# Side-chain swaps in a minibinder for a curlin repeat protein

The target, a curlin associated repeat-containing protein from Alkalimonas (possibly a single domain of it): MLTNAKLFLLSALFFSPWLSAELSLPLTSLLERQQMANQVVLEQNGSMNAMLVEQLGQSNVALLQQAGYLNQLVLRQMGVGNRAEIAQAGSLNQVDVLQRGDFNLIQIQQFGGSGFSIQQIGNNAELSVVQY

The starting minibinder, 92 residues long: SNKLPIKIDIGMSKKDLEKMLEPILEAIEELAEGEEDEDIEVEVEDLDENYLMISIKIPKSKKEKAIKAFYKLIEFAKKMGDDADLSLTILN

Every structure and binding outcome here was predicted by computer rather than measured.

The site centered on the target's Ser47 to Gly57, a strand flanked by loops. The binder's fourth strand paired with this stretch through backbone hydrogen bonds, while its second helix laid side chains over target Met48, Ala50, Met51 and Leu52. Each round made swaps in the best binder so far, the incumbent, and was compared with it.

## Round 1: Asp85 to Thr, Leu88 to Tyr, Thr89 to Phe

These swaps were disfavored by the calculation. Binder Asp85 had hydrogen-bonded to target Met48 and Asn49, Leu88 had rested on target Leu52, and Thr89 had made only glancing contact. The variant could not be placed reliably, so lost bonds and aromatic crowding were only possible explanations.

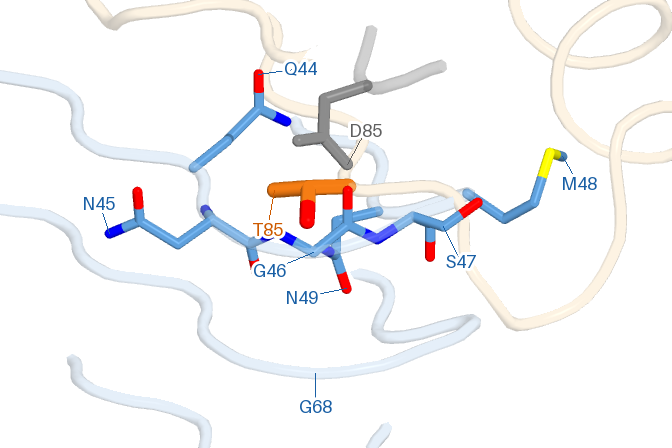
Asp85 to Thr, overlaid on the earlier pose near target Met48 and Asn49, with the old side chain gray, the new one orange and target residues blue. Throughout, dashed lines are the polar contacts of just the one model drawn; the discussion ignores those that don't recur across predictions.

## Round 2: Tyr71 to Ala, Ile74 to Leu, Ala84 to Met

The trio underperformed in silico. Binder Tyr71 and Ile74 had covered target Leu52 and Ala50, and Ala84 had paired with the backbone of target Met48. No dependable pose emerged. Removing the tyrosine ring may have cost hydrophobic packing, though its effect was not isolated.

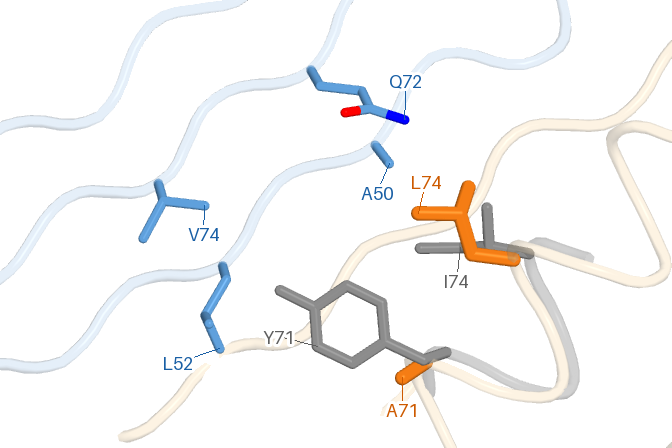
Ile74 to Leu and Tyr71 to Ala beside target Ala50 and Leu52.

## Round 3: Phe70 to Val, Ile74 to Val

This variant was less likely to bind, by the model. Binder Phe70 had lain against target Met51 and Leu52, with Ile74 on target Ala50. Shrinking both perhaps left the helix underpacked, but the new geometry was uncertain.

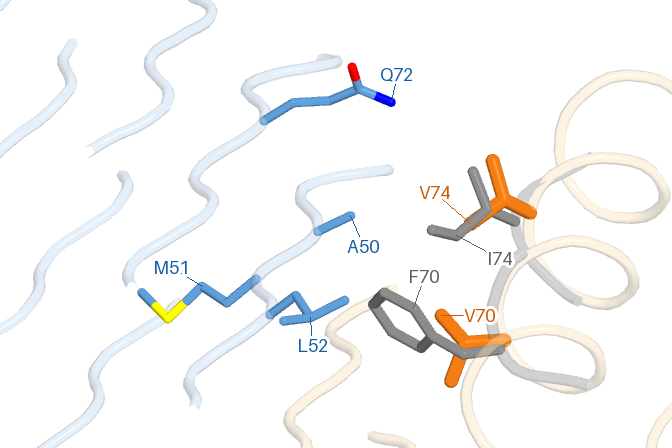
Phe70 to Val and Ile74 to Val, overlaid on the earlier pose near target Ala50, Met51 and Leu52.

## Round 4: Asn50 to Gly, Ile74 to Val, Ser87 to Asn

The calculation disfavored this set. In the binder, Asn50 had occupied a loop without lasting target contact, Ile74 had met target Ala50, and Ser87 had grazed target Leu42, Gln44 and Met51. With no trustworthy new pose, the contacts did not identify a cause.

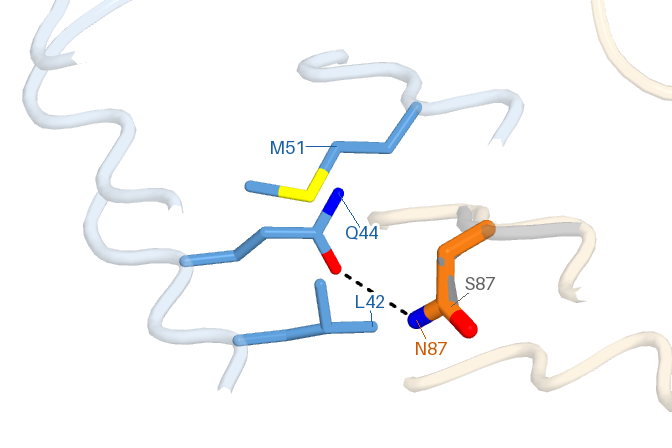
Ser87 to Asn beside target Leu42, Gln44 and Met51.

## Round 5: Asp85 to Thr, Leu88 to Tyr, Leu91 to Arg

Together these were predicted to destabilize the complex. Binder Leu91 had leaned on target Gln55, and the variant found no settled position. The other two swaps, at contacts with target Asn49 and Leu52, repeated round 1, casting suspicion on that pair without separating them.

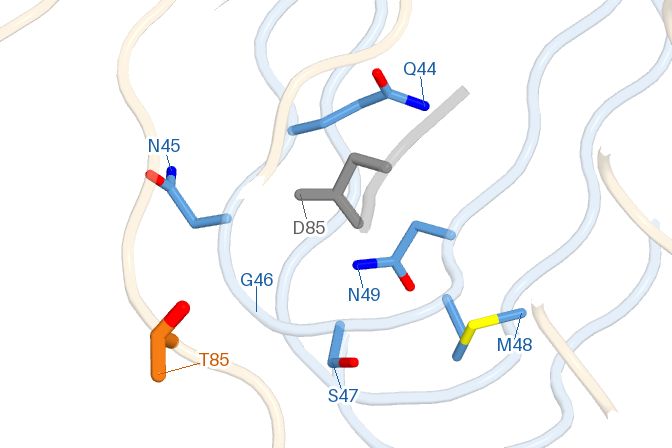
Asp85 to Thr, overlaid on the earlier pose near target Gln44, Met48 and Asn49.

## Round 6: Tyr71 to Glu

Glutamate at binder position 71 underperformed in silico. The tyrosine had covered target Leu52, and a charged carboxylate is a poor partner for leucine. That mismatch was a plausible cause, although the variant's placement was unresolved.

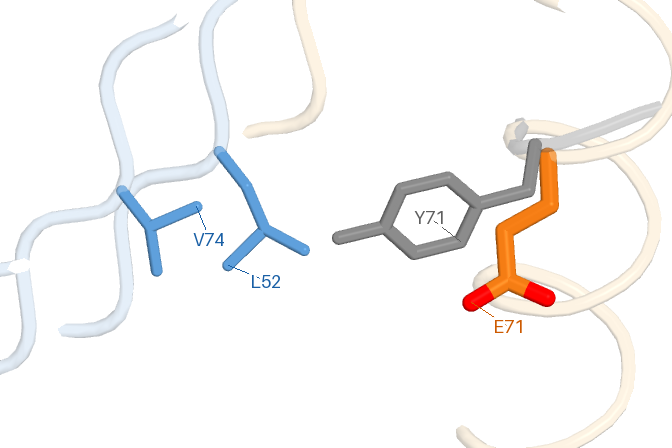
Tyr71 to Glu, overlaid on the earlier pose near target Leu52 and Val74.

## Round 7: Phe70 to Asn, Asp83 to Arg, Ala84 to Tyr

The model rated this combination less likely to bind. It removed the ring over target Met51 and Leu52, reversed the charge of the residue bonded to target Ser47, and added bulk by target Met48. Any of these could have mattered, and no clear pose distinguished them.

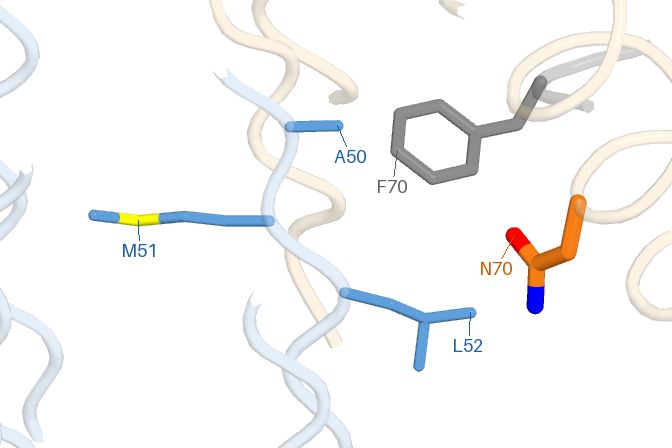
Phe70 to Asn, overlaid on the earlier pose near target Met51 and Leu52.

## Round 8: Ala77 to Gly, Ser87 to Phe

The pair was disfavored by the calculation. Binder Ala77 had nestled against target Met48, and glycine both removes that methyl group and tends to loosen helices. Phenylalanine might also have crowded target Leu42 and Met51, but the predicted arrangement was too doubtful to tell.

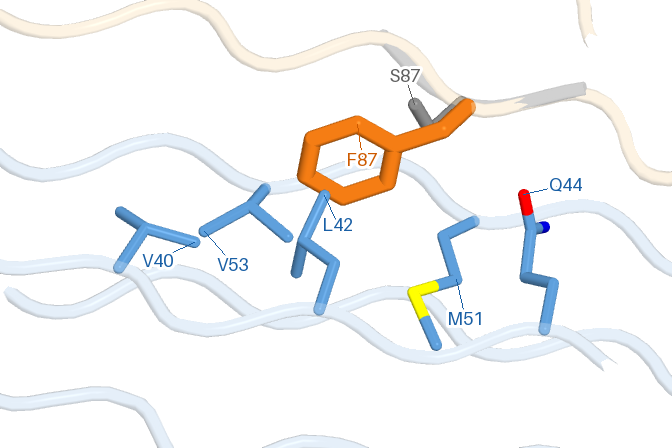
Ser87 to Phe beside target Leu42, Gln44 and Met51.

## Round 9: Phe70 to Arg

Arginine at binder position 70 was predicted to destabilize the complex, so the start remained the incumbent. No convincing pose formed. Nonpolar target Met51 and Leu52 probably suited the original ring better than a flexible, charged chain.

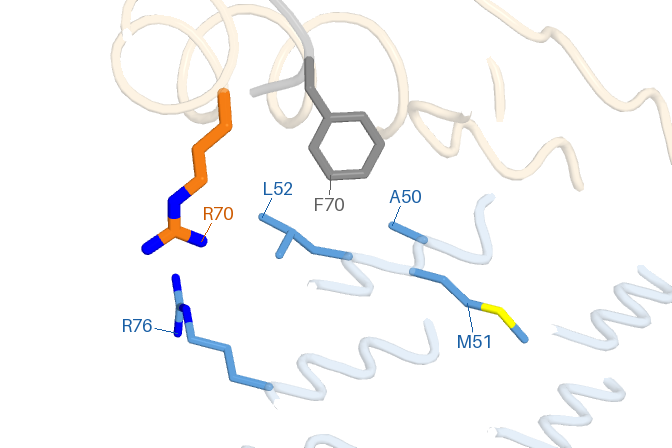
Phe70 to Arg, overlaid on the earlier pose near target Met51, Leu52 and Arg76.

## Round 10: Ile74 to Val, Met80 to Asn

This pair outperformed the start in silico, and both swaps were carried forward. Binder Val74 sat on target Ala50 as isoleucine had, and position 80 had no persistent target contact before or after. The contacts left the gain unexplained, but valine's success here suggested that its companion swaps contributed to the losses in rounds 3 and 4.

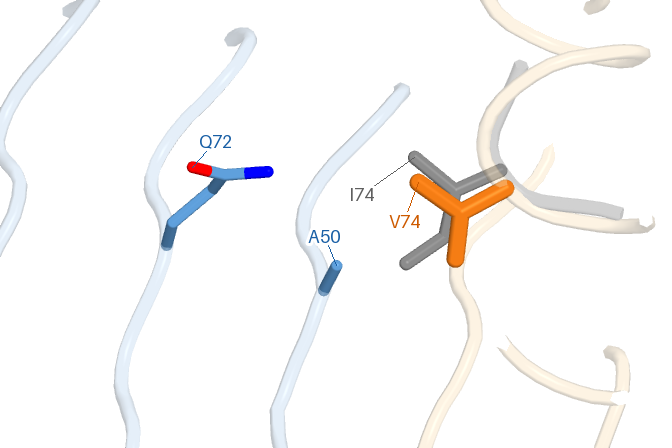
Ile74 to Val beside target Ala50 and Gln72.

## Round 11: Asn92 to Phe

Phenylalanine at the binder's last position was strongly disfavored by the calculation. Asn92 had paired with the backbone of target Gln55 and touched target Leu56. A bulky ring may have disturbed this end of the strand pairing, though no reliable structure showed how.

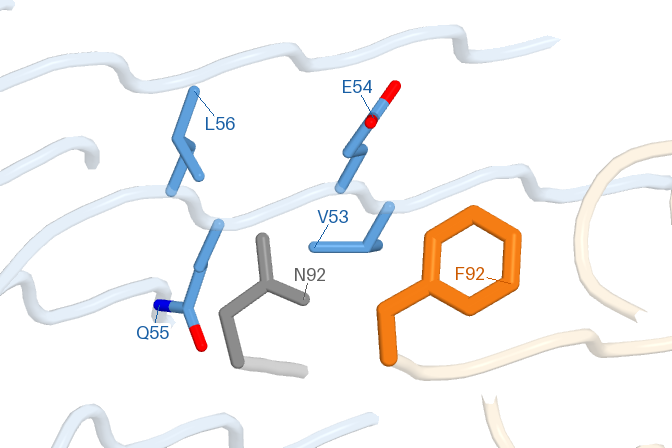
Asn92 to Phe, overlaid on the earlier pose near target Gln55 and Leu56.

## Round 12: Phe70 to Met, Leu91 to Asn

The variant was far less likely to bind, by the model. The original residues had packed against target Met51, Leu52 and Gln55, and their replacements could not be located with confidence. Methionine is hydrophobic but lacks a flat ring, so shape may have mattered, as may the loss of leucine.

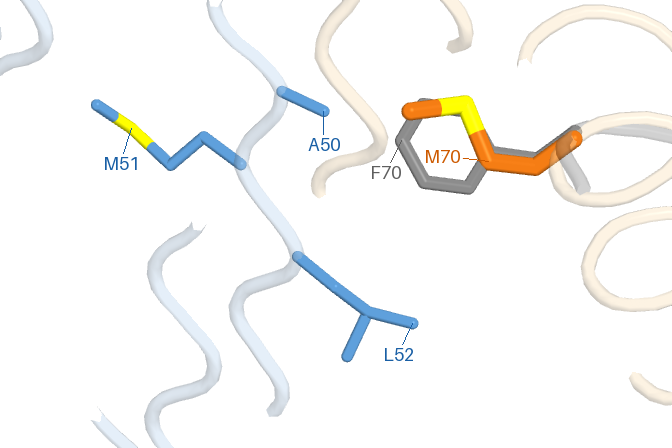
Phe70 to Met, overlaid on the earlier pose near target Met51 and Leu52.

## Round 13: Lys78 to Asn

Asparagine at binder position 78 underperformed in silico. Lysine, whose long hydrocarbon stem can act as a nonpolar surface, had lain against target Leu70. The shorter asparagine perhaps could not reach it, though the new pose was uncertain.

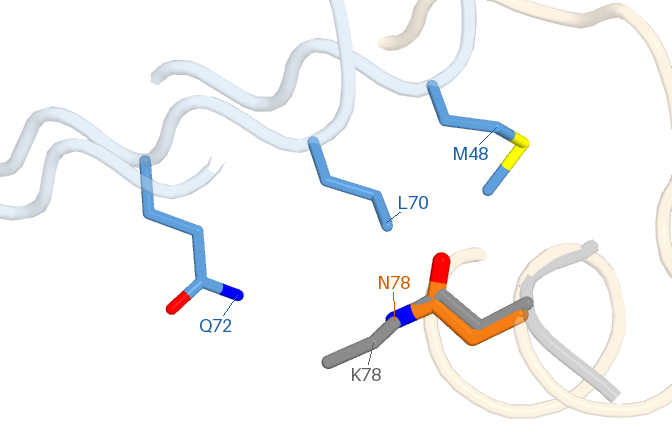
Lys78 to Asn, overlaid on the earlier pose near target Met48 and Leu70.

## Round 14: Gly11 to Lys

Lysine at binder position 11 was strongly favored by the calculation and joined the incumbent. The glycine, in the first strand, had made no regular target contact, and lysine only brushed target Gln44. That hardly explained so large a gain. Glycine is a poor strand former, so replacing it may have steadied the binder's own sheet.

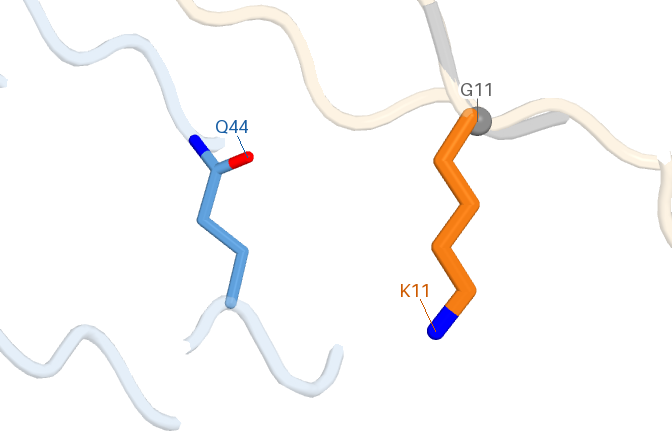
Gly11 to Lys beside target Gln44.

## Round 15: Ile54 to Val, Asp82 to Ile, Leu88 to Val

These swaps were predicted to stabilize the complex, and all were kept. Binder Val88 preserved the backbone bonds to target Met51 and Val53 and the packing on target Leu52. Binder Ile67 now reached that leucine too, perhaps because valine left room.

Binder position 82 traded a backbone hydrogen bond to target Ser47 for light contact, while position 54 still had no consistent target partner. No single swap could be credited.

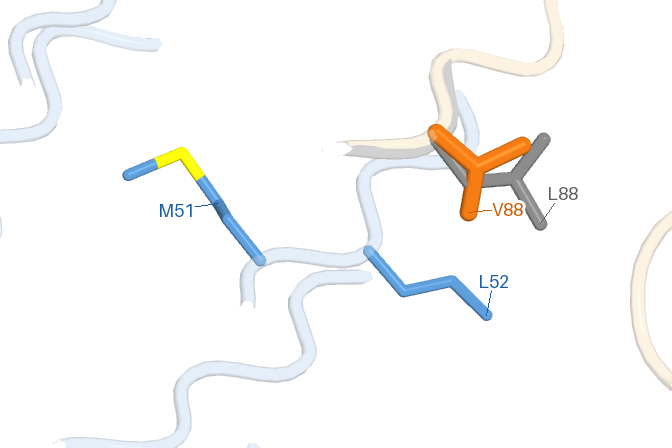
Leu88 to Val beside target Met51 and Leu52.

## Round 16: Ser87 to Thr

Threonine at binder position 87 roughly tied with the incumbent in silico and was not kept. Where serine had skimmed the surface, it packed against target Leu42 and Met51 and hydrogen-bonded to target Gln44. Extra contacts did not guarantee better predicted binding.

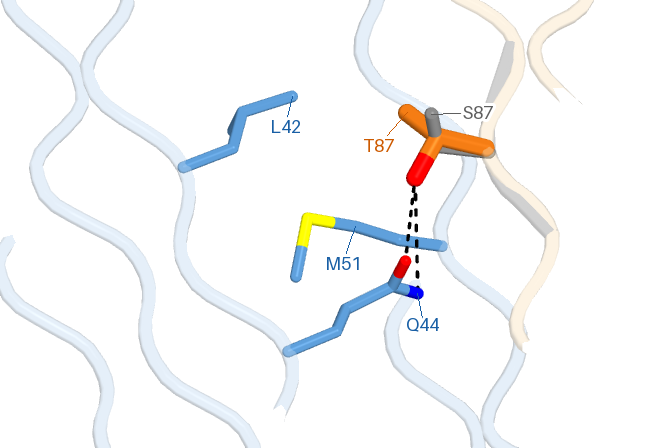
Ser87 to Thr beside target Leu42, Gln44 and Met51.

## Round 17: Lys78 to Glu, Asp83 to Ser

The calculation heavily disfavored this pair. Binder Glu78 still met target Leu70, and added packing on target Met48 and a hydrogen bond to target Gln72. Binder Ser83, however, lost aspartate's bond to target Ser47. That loss, or the altered charges, may have outweighed the additions.

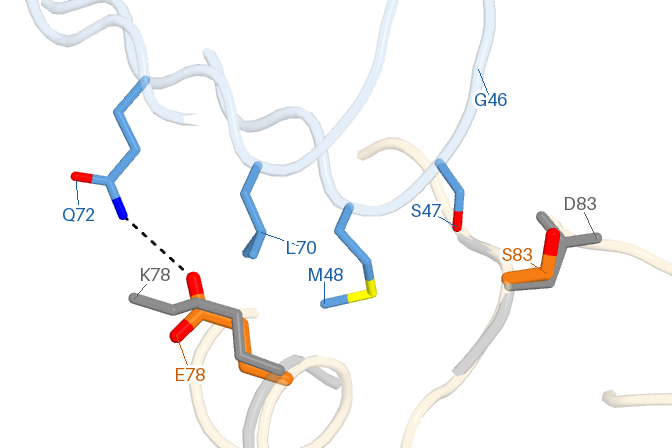
Lys78 to Glu and Asp83 to Ser beside target Ser47, Met48, Leu70 and Gln72.

## Round 18: Val88 to Leu, Leu91 to Lys

This variant was about as likely to bind, by the model, and the incumbent stayed. Binder Leu88 kept the strand pairing, while target Leu52 gained contact with binder Phe70 and lost it with binder Ile67. Binder position 91 exchanged packing on target Gln55 for a hydrogen bond to the backbone of target Asn38. The trades may have balanced out.

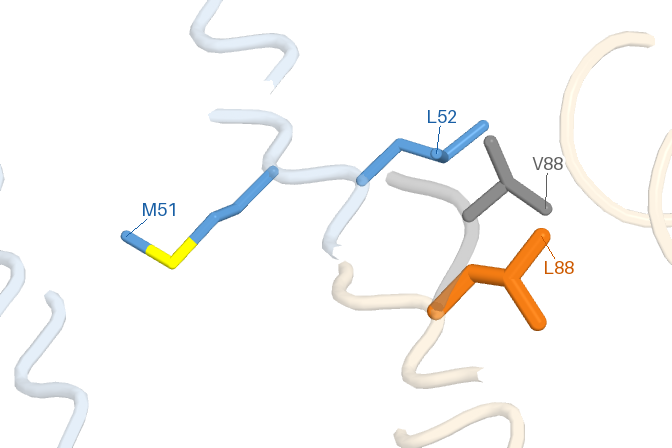
Val88 to Leu beside target Met51 and Leu52.

## Round 19: Pro5 to Gly, Tyr71 to Lys, Val88 to Leu

This set underperformed by a wide margin in silico. Binder Leu88 retained valine's contacts, but target Leu52 lost its packing with binder positions 67 and 71. Given rounds 6 and 18, removing the tyrosine was the likeliest cause, although glycine at position 5, off the interface, could have loosened a binder loop.

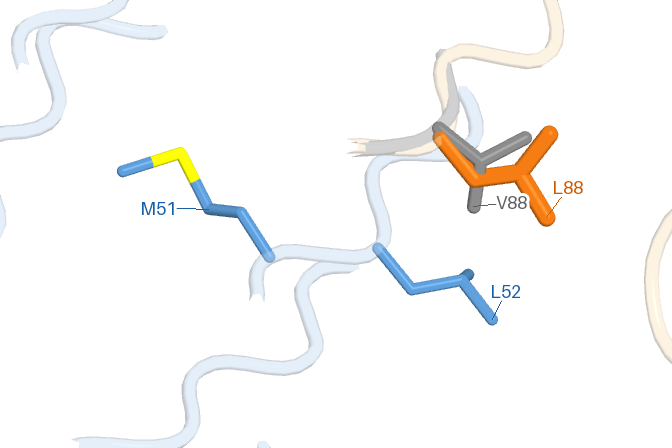
Val88 to Leu near target Met51 and Leu52, with the old binder overlaid on the new pose.

## The final design

The best design overall came from round 15: SNKLPIKIDIKMSKKDLEKMLEPILEAIEELAEGEEDEDIEVEVEDLDENYLMVSIKIPKSKKEKAIKAFYKLVEFAKKNGIDADLSVTILN

It carried Gly11 to Lys, Ile54 to Val, Ile74 to Val, Met80 to Asn, Asp82 to Ile and Leu88 to Val. The calculation favored it far above the start and predicted its interface with confidence.

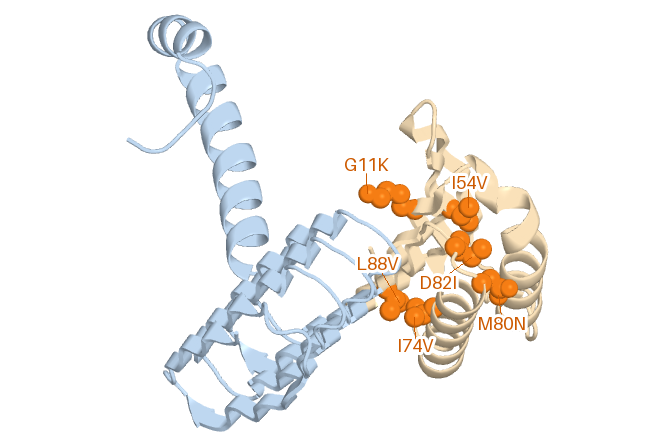
The final complex, with the target pale blue, the binder pale orange and side chains that differ from the start as orange spheres.

## What this target wants from a binder

The predictions favored a strand, at binder positions 84 to 92, paired backbone to backbone with target Met48 through Gln55. At one end, binder Asp83 and Asp85 supplied hydrogen bonds to the target's Ser47 to Asn49 loop. At the other, binder Asn92 was much preferred to phenylalanine. Valine or leucine suited binder position 88, and serine or threonine suited 87.

They also favored hydrophobic cover over target Ala50, Met51 and Leu52, with aromatic rings at binder positions 70 and 71 flanked by Ile67 and a compact Val74. Binder Lys78 offered a long side chain to target Leu70, and binder Lys63 kept a salt bridge to target Glu54 that was never tested. At the interface's edge, lysine was strongly preferred to glycine at binder position 11.

By the model, the clearest things to avoid were charges in place of the helix's aromatic rings, a short polar residue at 78 and a bulky ring at 92. Replacing Asp83 or Asp85, or putting aromatics at binder positions 87 to 89, also looked risky, though those swaps were only tried alongside others.